# Reading a minibinder interface on a mycobacterial AMP-binding protein

A tryptophan sits on a helix of this AMP-binding protein from Mycobacteriaceae, near other nonpolar side chains and the edge of a strand. That surface is the target of a 94-residue minibinder. All structures and binding effects described here come from computation, not from experiment.

Target sequence: MAETIQQLVLARATDDSIGLIYRGQTWTWRAHLAAAARHAAALIGIADPTRPLHVGTLLGNTPAMTTAMAAAAQGGYILCAINNTRRGEGLLRDIRKSDVQVLLVDAEHRPLIDAVDLPDVTVI

Starting binder: MEDFINDSFLDLLIKHIMNRIPDISEEEVIELLEKVLKVKSEKALRKIKRRAKKLFKEKKIEYGNPNSAEKITIEKEIRFILALAKGSKIEIDD

The predicted pose of the binder on its target:
Amino acid sequence: MAETIQQLVLARATDDSIGLIYRGQTWTWRAHLAAAARHAAALIGIADPTRPLHVGTLLGNTPAMTTAMAAAAQGGYILCAINNTRRGEGLLRDIRKSDVQVLLVDAEHRPLIDAVDLPDVTVI
Amino acid sequence: MEDFINDSFLDLLIKHIMNRIPDISEEEVIELLEKVLKVKSEKALRKIKRRAKKLFKEKKIEYGNPNSAEKITIEKEIRFILALAKGSKIEIDD
Repeated sequence: MAETIQQLVLARATDDSIGLIYRGQTWTWRAHLAAAARHAAALIGIADPTRPLHVGTLLGNTPAMTTAMAAAAQGGYILCAINNTRRGEGLLRDIRKSDVQVLLVDAEHRPLIDAVDLPDVTVI
Repeated sequence: MEDFINDSFLDLLIKHIMNRIPDISEEEVIELLEKVLKVKSEKALRKIKRRAKKLFKEKKIEYGNPNSAEKITIEKEIRFILALAKGSKIEIDD
């Protein structure tokens, strides 16, 4: 049995069986993890190297969230999933406490942060 | 599920939880794993308890770890790790 999460990912990265299903669409493990690897590379490429790479999510239960987890597992950076049921000052506190450089936000949750000042955070 | 509950995999899961929630108690780790792994047998529960007890005795805890996560986030991470290990598909329901 693999001793690390990265070993598990490596074993699955060449698996042509179905790894992800969403709304009738399917992806193999290989395709899913390859896409996540590209996502991780892009995030690492925009990160400020003088700060720890913390990537936050404010996402629903969609492939974007699963991809974010797979990307963090492959990229080796810290994923901070922000509680998407919080609002106002509680949400802002959660985001700032996580010390994220990048916050991944879907269209559903974007309005929650539009009026909030996040000066050290790149919102994507 | 019980066939996948072996010592090395439990250690991987427990270490992941302890790293992501540094101040989590041994009892909370056991409860979380019982829930996520859908433990039904006393044999599996005893394995979980034994591995958690061992790892909590061995850990060195440093204060001030900024990598804390909420328990609901950890449940999603554990389910993802399980899918990787089993090669089973992740089915997302909206």

Each candidate makes substitutions in the reference, the best binder so far, and is compared with it. The starting binder is the first reference.

## Candidate 1

Q: What does L12R, in the binder's first helix, do?

A: It scores below the reference. Leucine packs against target E3 and T4, whereas arginine cannot be placed reliably. Pairing with E3 might seem attractive, but the spot probably suits a compact nonpolar group.

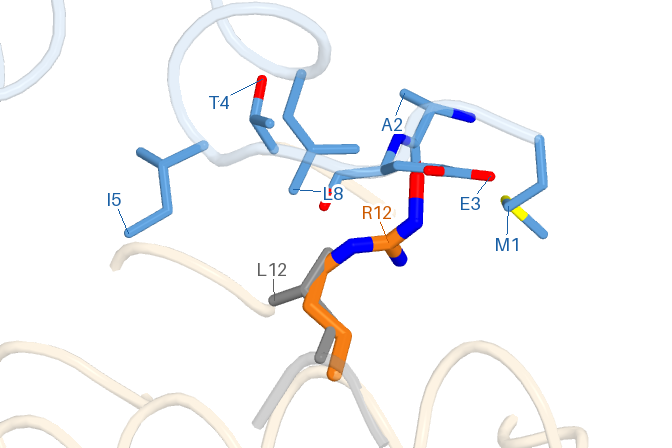
L12R beside target E3, T4 and I5, with the old side chain gray, the new one orange and target residues blue. Throughout, dashed lines are the polar contacts of just the one model drawn; a bond that most other predictions lack is treated as absent in the text.

## Candidate 2

Q: How does L84Q/G87D, in the binder's fourth helix and the following loop, fare?

A: The modelled interface deteriorates sharply. Binder L84 nestles among target L8, V9, R12 and W29, while binder G87 only grazes the surface. Neither replacement has a dependable position. Polar groups plausibly suit this greasy patch poorly, though the two effects cannot be separated.

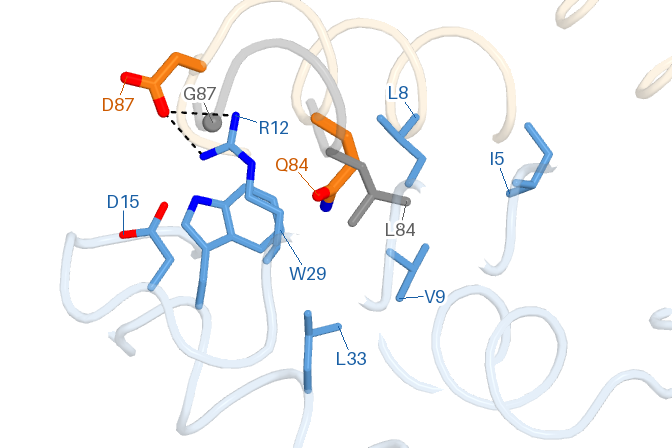
L84Q/G87D near target L8, V9, R12 and W29.

## Candidate 3

Q: What follows from K89R, just before the binder's strand?

A: The score is essentially unchanged, and the reference stays. Arginine lies against target I18, G19 and I21 as lysine does. Both are long and positively charged, which may make them interchangeable here.

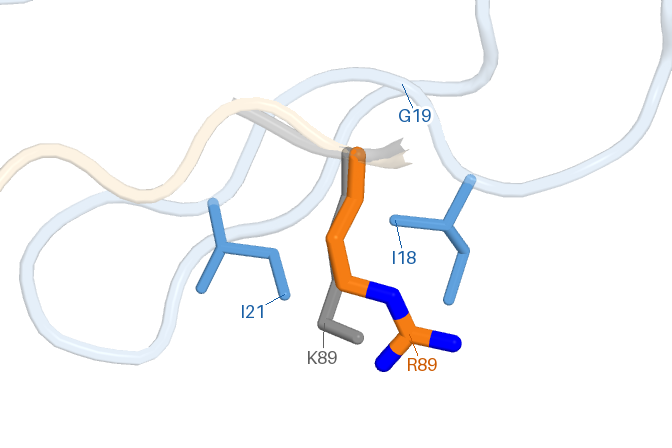
K89R alongside target I18, G19 and I21.

## Candidate 4

Q: What is the effect of F80E, in the binder's fourth helix?

A: It is predicted to weaken binding greatly. The phenylalanine ring rests on target M69 and A70, but the model cannot settle on a placement for glutamate. Trading an aromatic ring for a charge likely forfeits hydrophobic packing and makes burial costly.

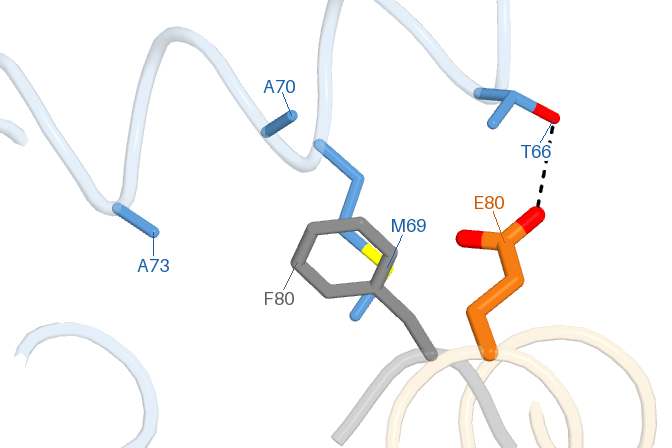
F80E near target T66, M69 and A70.

## Candidate 5

Q: How does I90M, in the binder's strand, compare?

A: It is superior by the score and becomes the reference. Backbone hydrogen bonds to target G19 and I21 persist, though isoleucine's packing on target L20 and W29 disappears.

Elsewhere, binder K76, E77 and F80 gain contact with target N61, M69 and W29, respectively, while binder T73 loses target A81 and binder L84 loses target L8. Flexible methionine may let the neighboring helix settle differently.

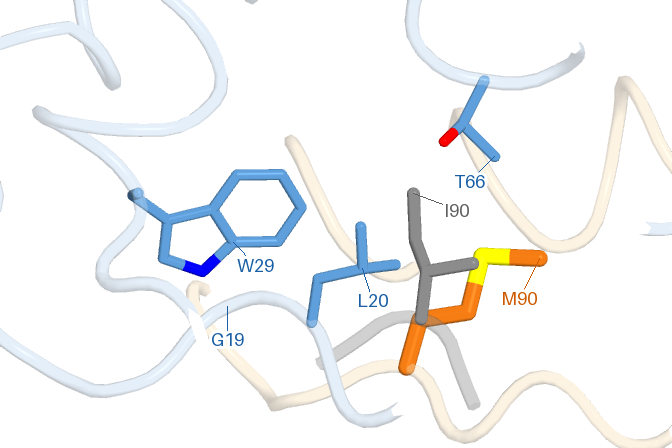
I90M beside target G19, L20 and W29.

## Candidate 6

Q: What happens with S8P/T73Q, in the binder's first and fourth helices?

A: The pair scores far below the reference. Position 8 only brushes target M1 and A2 either way, and position 73 trades a faint touch on target A81 for one on M65. Binder R20 loses its hydrogen bond to the target L79 backbone, and binder P66 leaves target H54. Proline, lacking a backbone NH, may disturb the helix, but this pair cannot establish that.

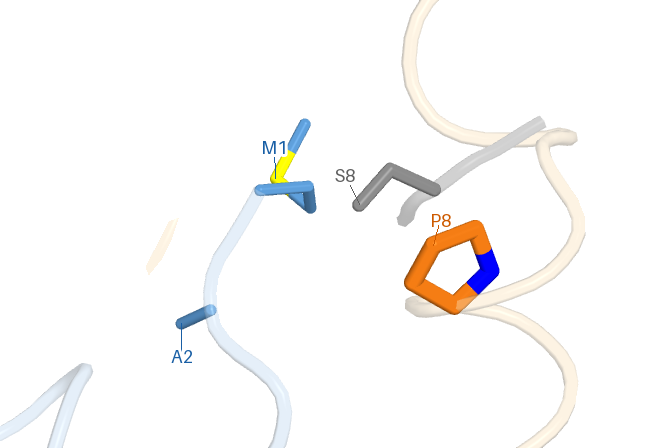
S8P next to target M1 and A2.

## Candidate 7

Q: And T73Q alone?

A: It is inferior by the score. Glutamine again skims target M65, and the same contacts with target L79 and H54 vanish. Binder R20 now leans on target A81, while binder I92 loses target L20. The longer side chain may nudge its neighbors out of place. The smaller drop suggests that S8P adds a cost in the preceding pair.

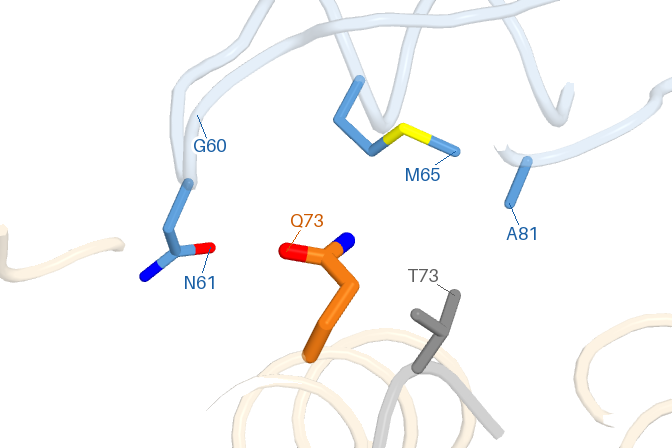
T73Q near target M65 and A81.

## Candidate 8

Q: What does R20Q, in the binder's first helix, bring?

A: The modelled interface improves, and this becomes the reference. Arginine's hydrogen bond to the target L79 backbone gives way to slight contact with target L79 and A81, and binder N65 gains packing on target C80. A shorter, neutral side chain may be easier to accommodate, though the contacts do not clearly explain the gain.

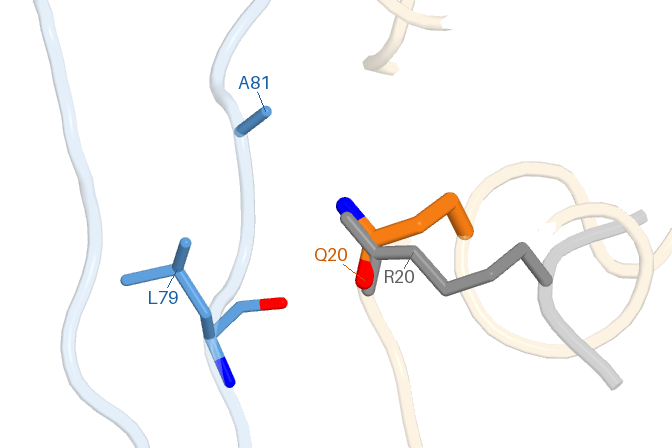
R20Q beside target L79 and A81.

## Candidate 9

Q: How does K76N/M90L, in the binder's fourth helix and strand, perform?

A: It is predicted to strengthen binding, and both substitutions enter the reference. Asparagine keeps lysine's contact with target N61. Leucine preserves the strand's backbone bonds and adds packing on target L20. Binder E77 reaches target M65 and binder I81 reaches target M69, while binder E70 loses its hydrogen bond to target N83. Closer nonpolar packing may help, but neither substitution can be credited alone.

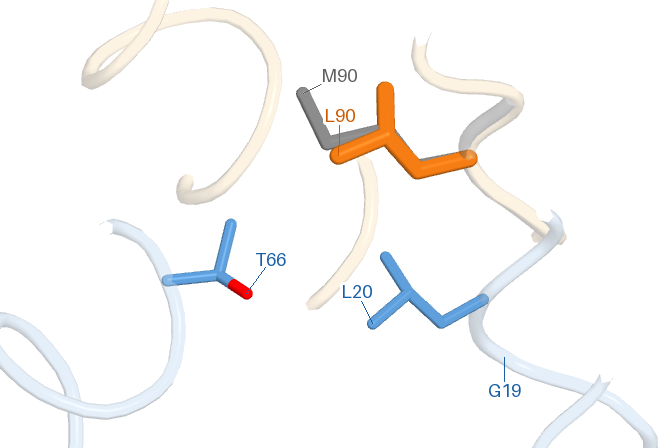
M90L near target G19, L20 and T66.

## Candidate 10

Q: What comes of L12A/Q20R, both in the binder's first helix?

A: It is much inferior by the score. Leucine in the reference covers target E3, T4, I5 and L8, while alanine scarcely reaches E3. Binder Q20, now hydrogen-bonded to the target L79 backbone, becomes an arginine resting on target A81. Both changes could contribute, the first by removing nonpolar bulk and the second by undoing an earlier gain.

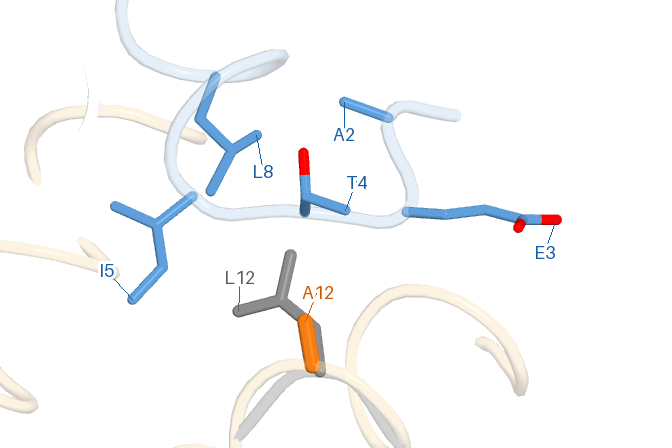
L12A near target E3, T4, I5 and L8.

## Candidate 11

Q: What does E70N, in a binder loop, do?

A: It scores level with the reference and is not kept. Either side chain lies against target N83, and binder N65 adds a hydrogen bond to the target A81 backbone. Negative charge seems dispensable here.

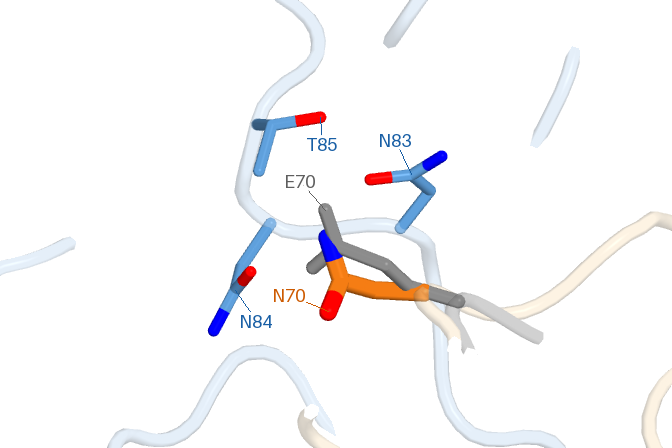
E70N beside target N83, N84 and T85.

## Candidate 12

Q: How does L84Y, in the binder's fourth helix, fare?

A: The modelled interface deteriorates greatly. Tyrosine retains leucine's contacts with target V9, R12, W29 and L33, adds target L8 and hydrogen-bonds to target H32. However, binder N76, E77 and F80 lose target N61, M65 and W29, respectively. The larger ring probably gains its own contacts by displacing the helix.

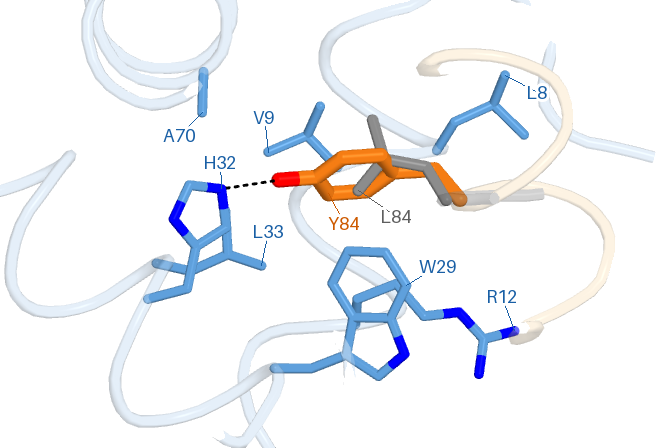
L84Y among target L8, V9, R12, W29, H32 and L33.

## Candidate 13

Q: What is the effect of E77K, in the same helix?

A: It scores far below the reference. Lysine packs on target M65 and M69 just as glutamate does. Binder E70 gains target T85, but the bond from binder Q20 to target L79 goes, as does loop packing on target C80 and D94. The charge reversal may unsettle the surroundings; the immediate contacts offer no explanation.

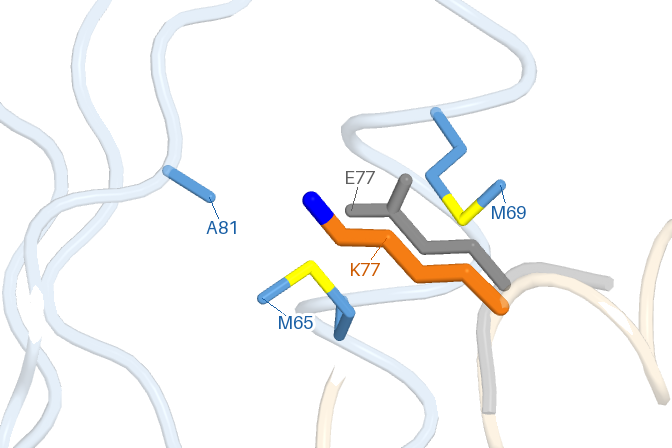
E77K against target M65 and M69.

## Candidate 14

Q: What follows from K89Q, just before the binder's strand?

A: It is predicted to weaken binding substantially. Glutamine keeps target I18 and I21 but loses G19. Hydrogen bonds to target N83 and W29 appear elsewhere, while packing on target I5, C80 and S98 disappears. Since arginine is tolerated, length or positive charge may matter, although no salt bridge is seen here.

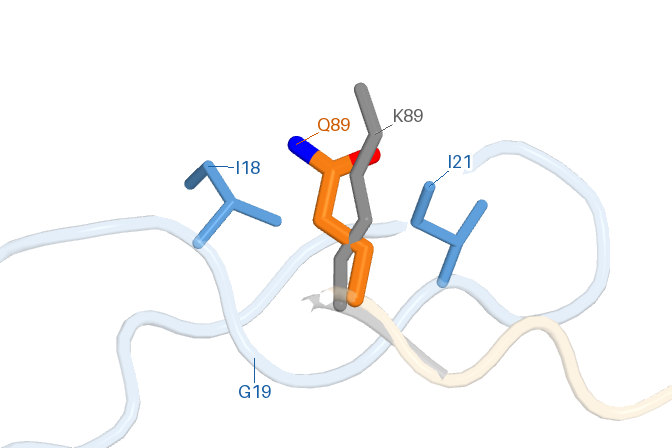
K89Q alongside target I18, G19 and I21.

## Candidate 15

Q: How does E77D, in the binder's fourth helix, compare?

A: It is inferior by the score. Aspartate keeps the charge and the contact with target M69 but no longer reaches target M65, and binder N67 loses target K97. Together with the lysine result, this suggests that both reach and charge count.

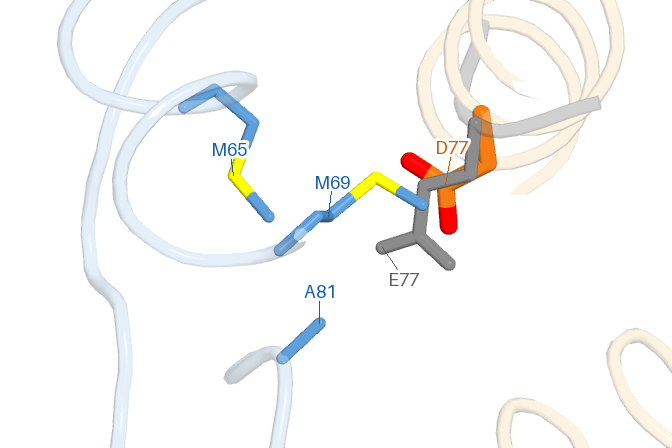
E77D near target M65 and M69.

## Candidate 16

Q: What happens with L90I, in the binder's strand?

A: The modelled interface deteriorates. The backbone pairing survives, but packing on target L20 is lost, and new hydrogen bonds to the target A81 backbone do not compensate. Isoleucine also trails methionine, which lacks that packing too, so branching next to the backbone may be the drawback.

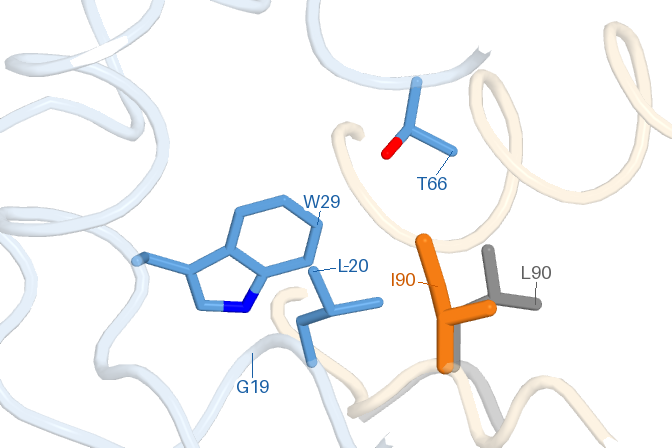
L90I beside target G19, L20 and W29.

## Candidate 17

Q: What does P66Y/E77M, in a binder loop and the fourth helix, do?

A: The pair scores below the reference. Tyrosine exchanges proline's contacts with target H54 and S98 for target K97. Methionine keeps target M65 and M69 and adds A81. Backbone hydrogen bonds form elsewhere, but binder H16 loses target I5 and binder N65 loses target C80. Losing proline's rigidity or glutamate's charge could be responsible.

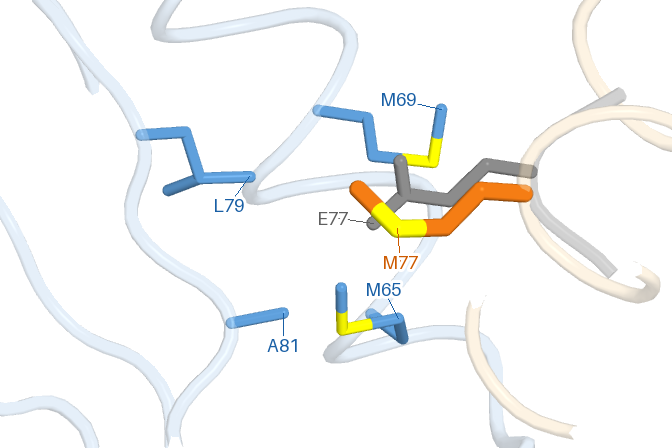
E77M near target M65, M69 and A81.

## What this target wants

The best design is candidate 9, which carries R20Q/K76N/I90L relative to the start. It scores far above the starting binder, and its interface is predicted with confidence.

Final binder: MEDFINDSFLDLLIKHIMNQIPDISEEEVIELLEKVLKVKSEKALRKIKRRAKKLFKEKKIEYGNPNSAEKITIENEIRFILALAKGSKLEIDD

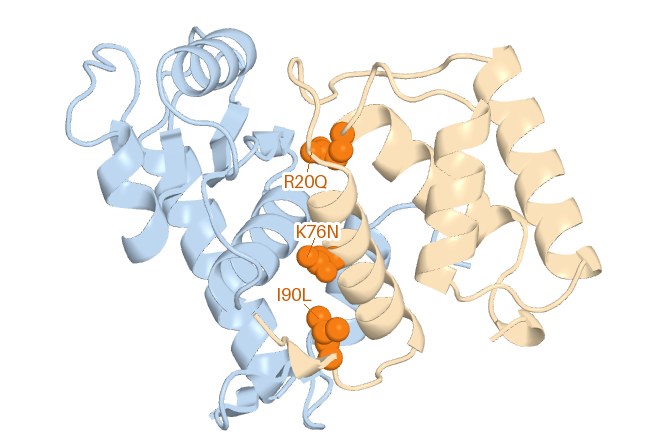
The final complex, with the target pale blue, the binder pale orange and side chains that differ from the start as orange spheres.

The predictions favor a nonpolar core around target W29, with binder F80 also covering target M69 and A70, and binder L84 fitted against target V9, R12 and L33. They favor leucine at binder position 12, over target E3 to L8. Binder L90 and I92 pair through their backbones with the target strand at G19 and I21, and position 90 does better with leucine or methionine than with isoleucine.

Around this core, the models prefer binder side chains that are long and positive at 89, with glutamate at 77, glutamine at 20 and threonine at 73. Position 70 accepts glutamate or asparagine. They disfavor charge at 12 or 80, a bulky ring at 84, and a shorter or oppositely charged residue at 77. Extra contacts at one position can accompany a poorer score when neighboring residues lose theirs.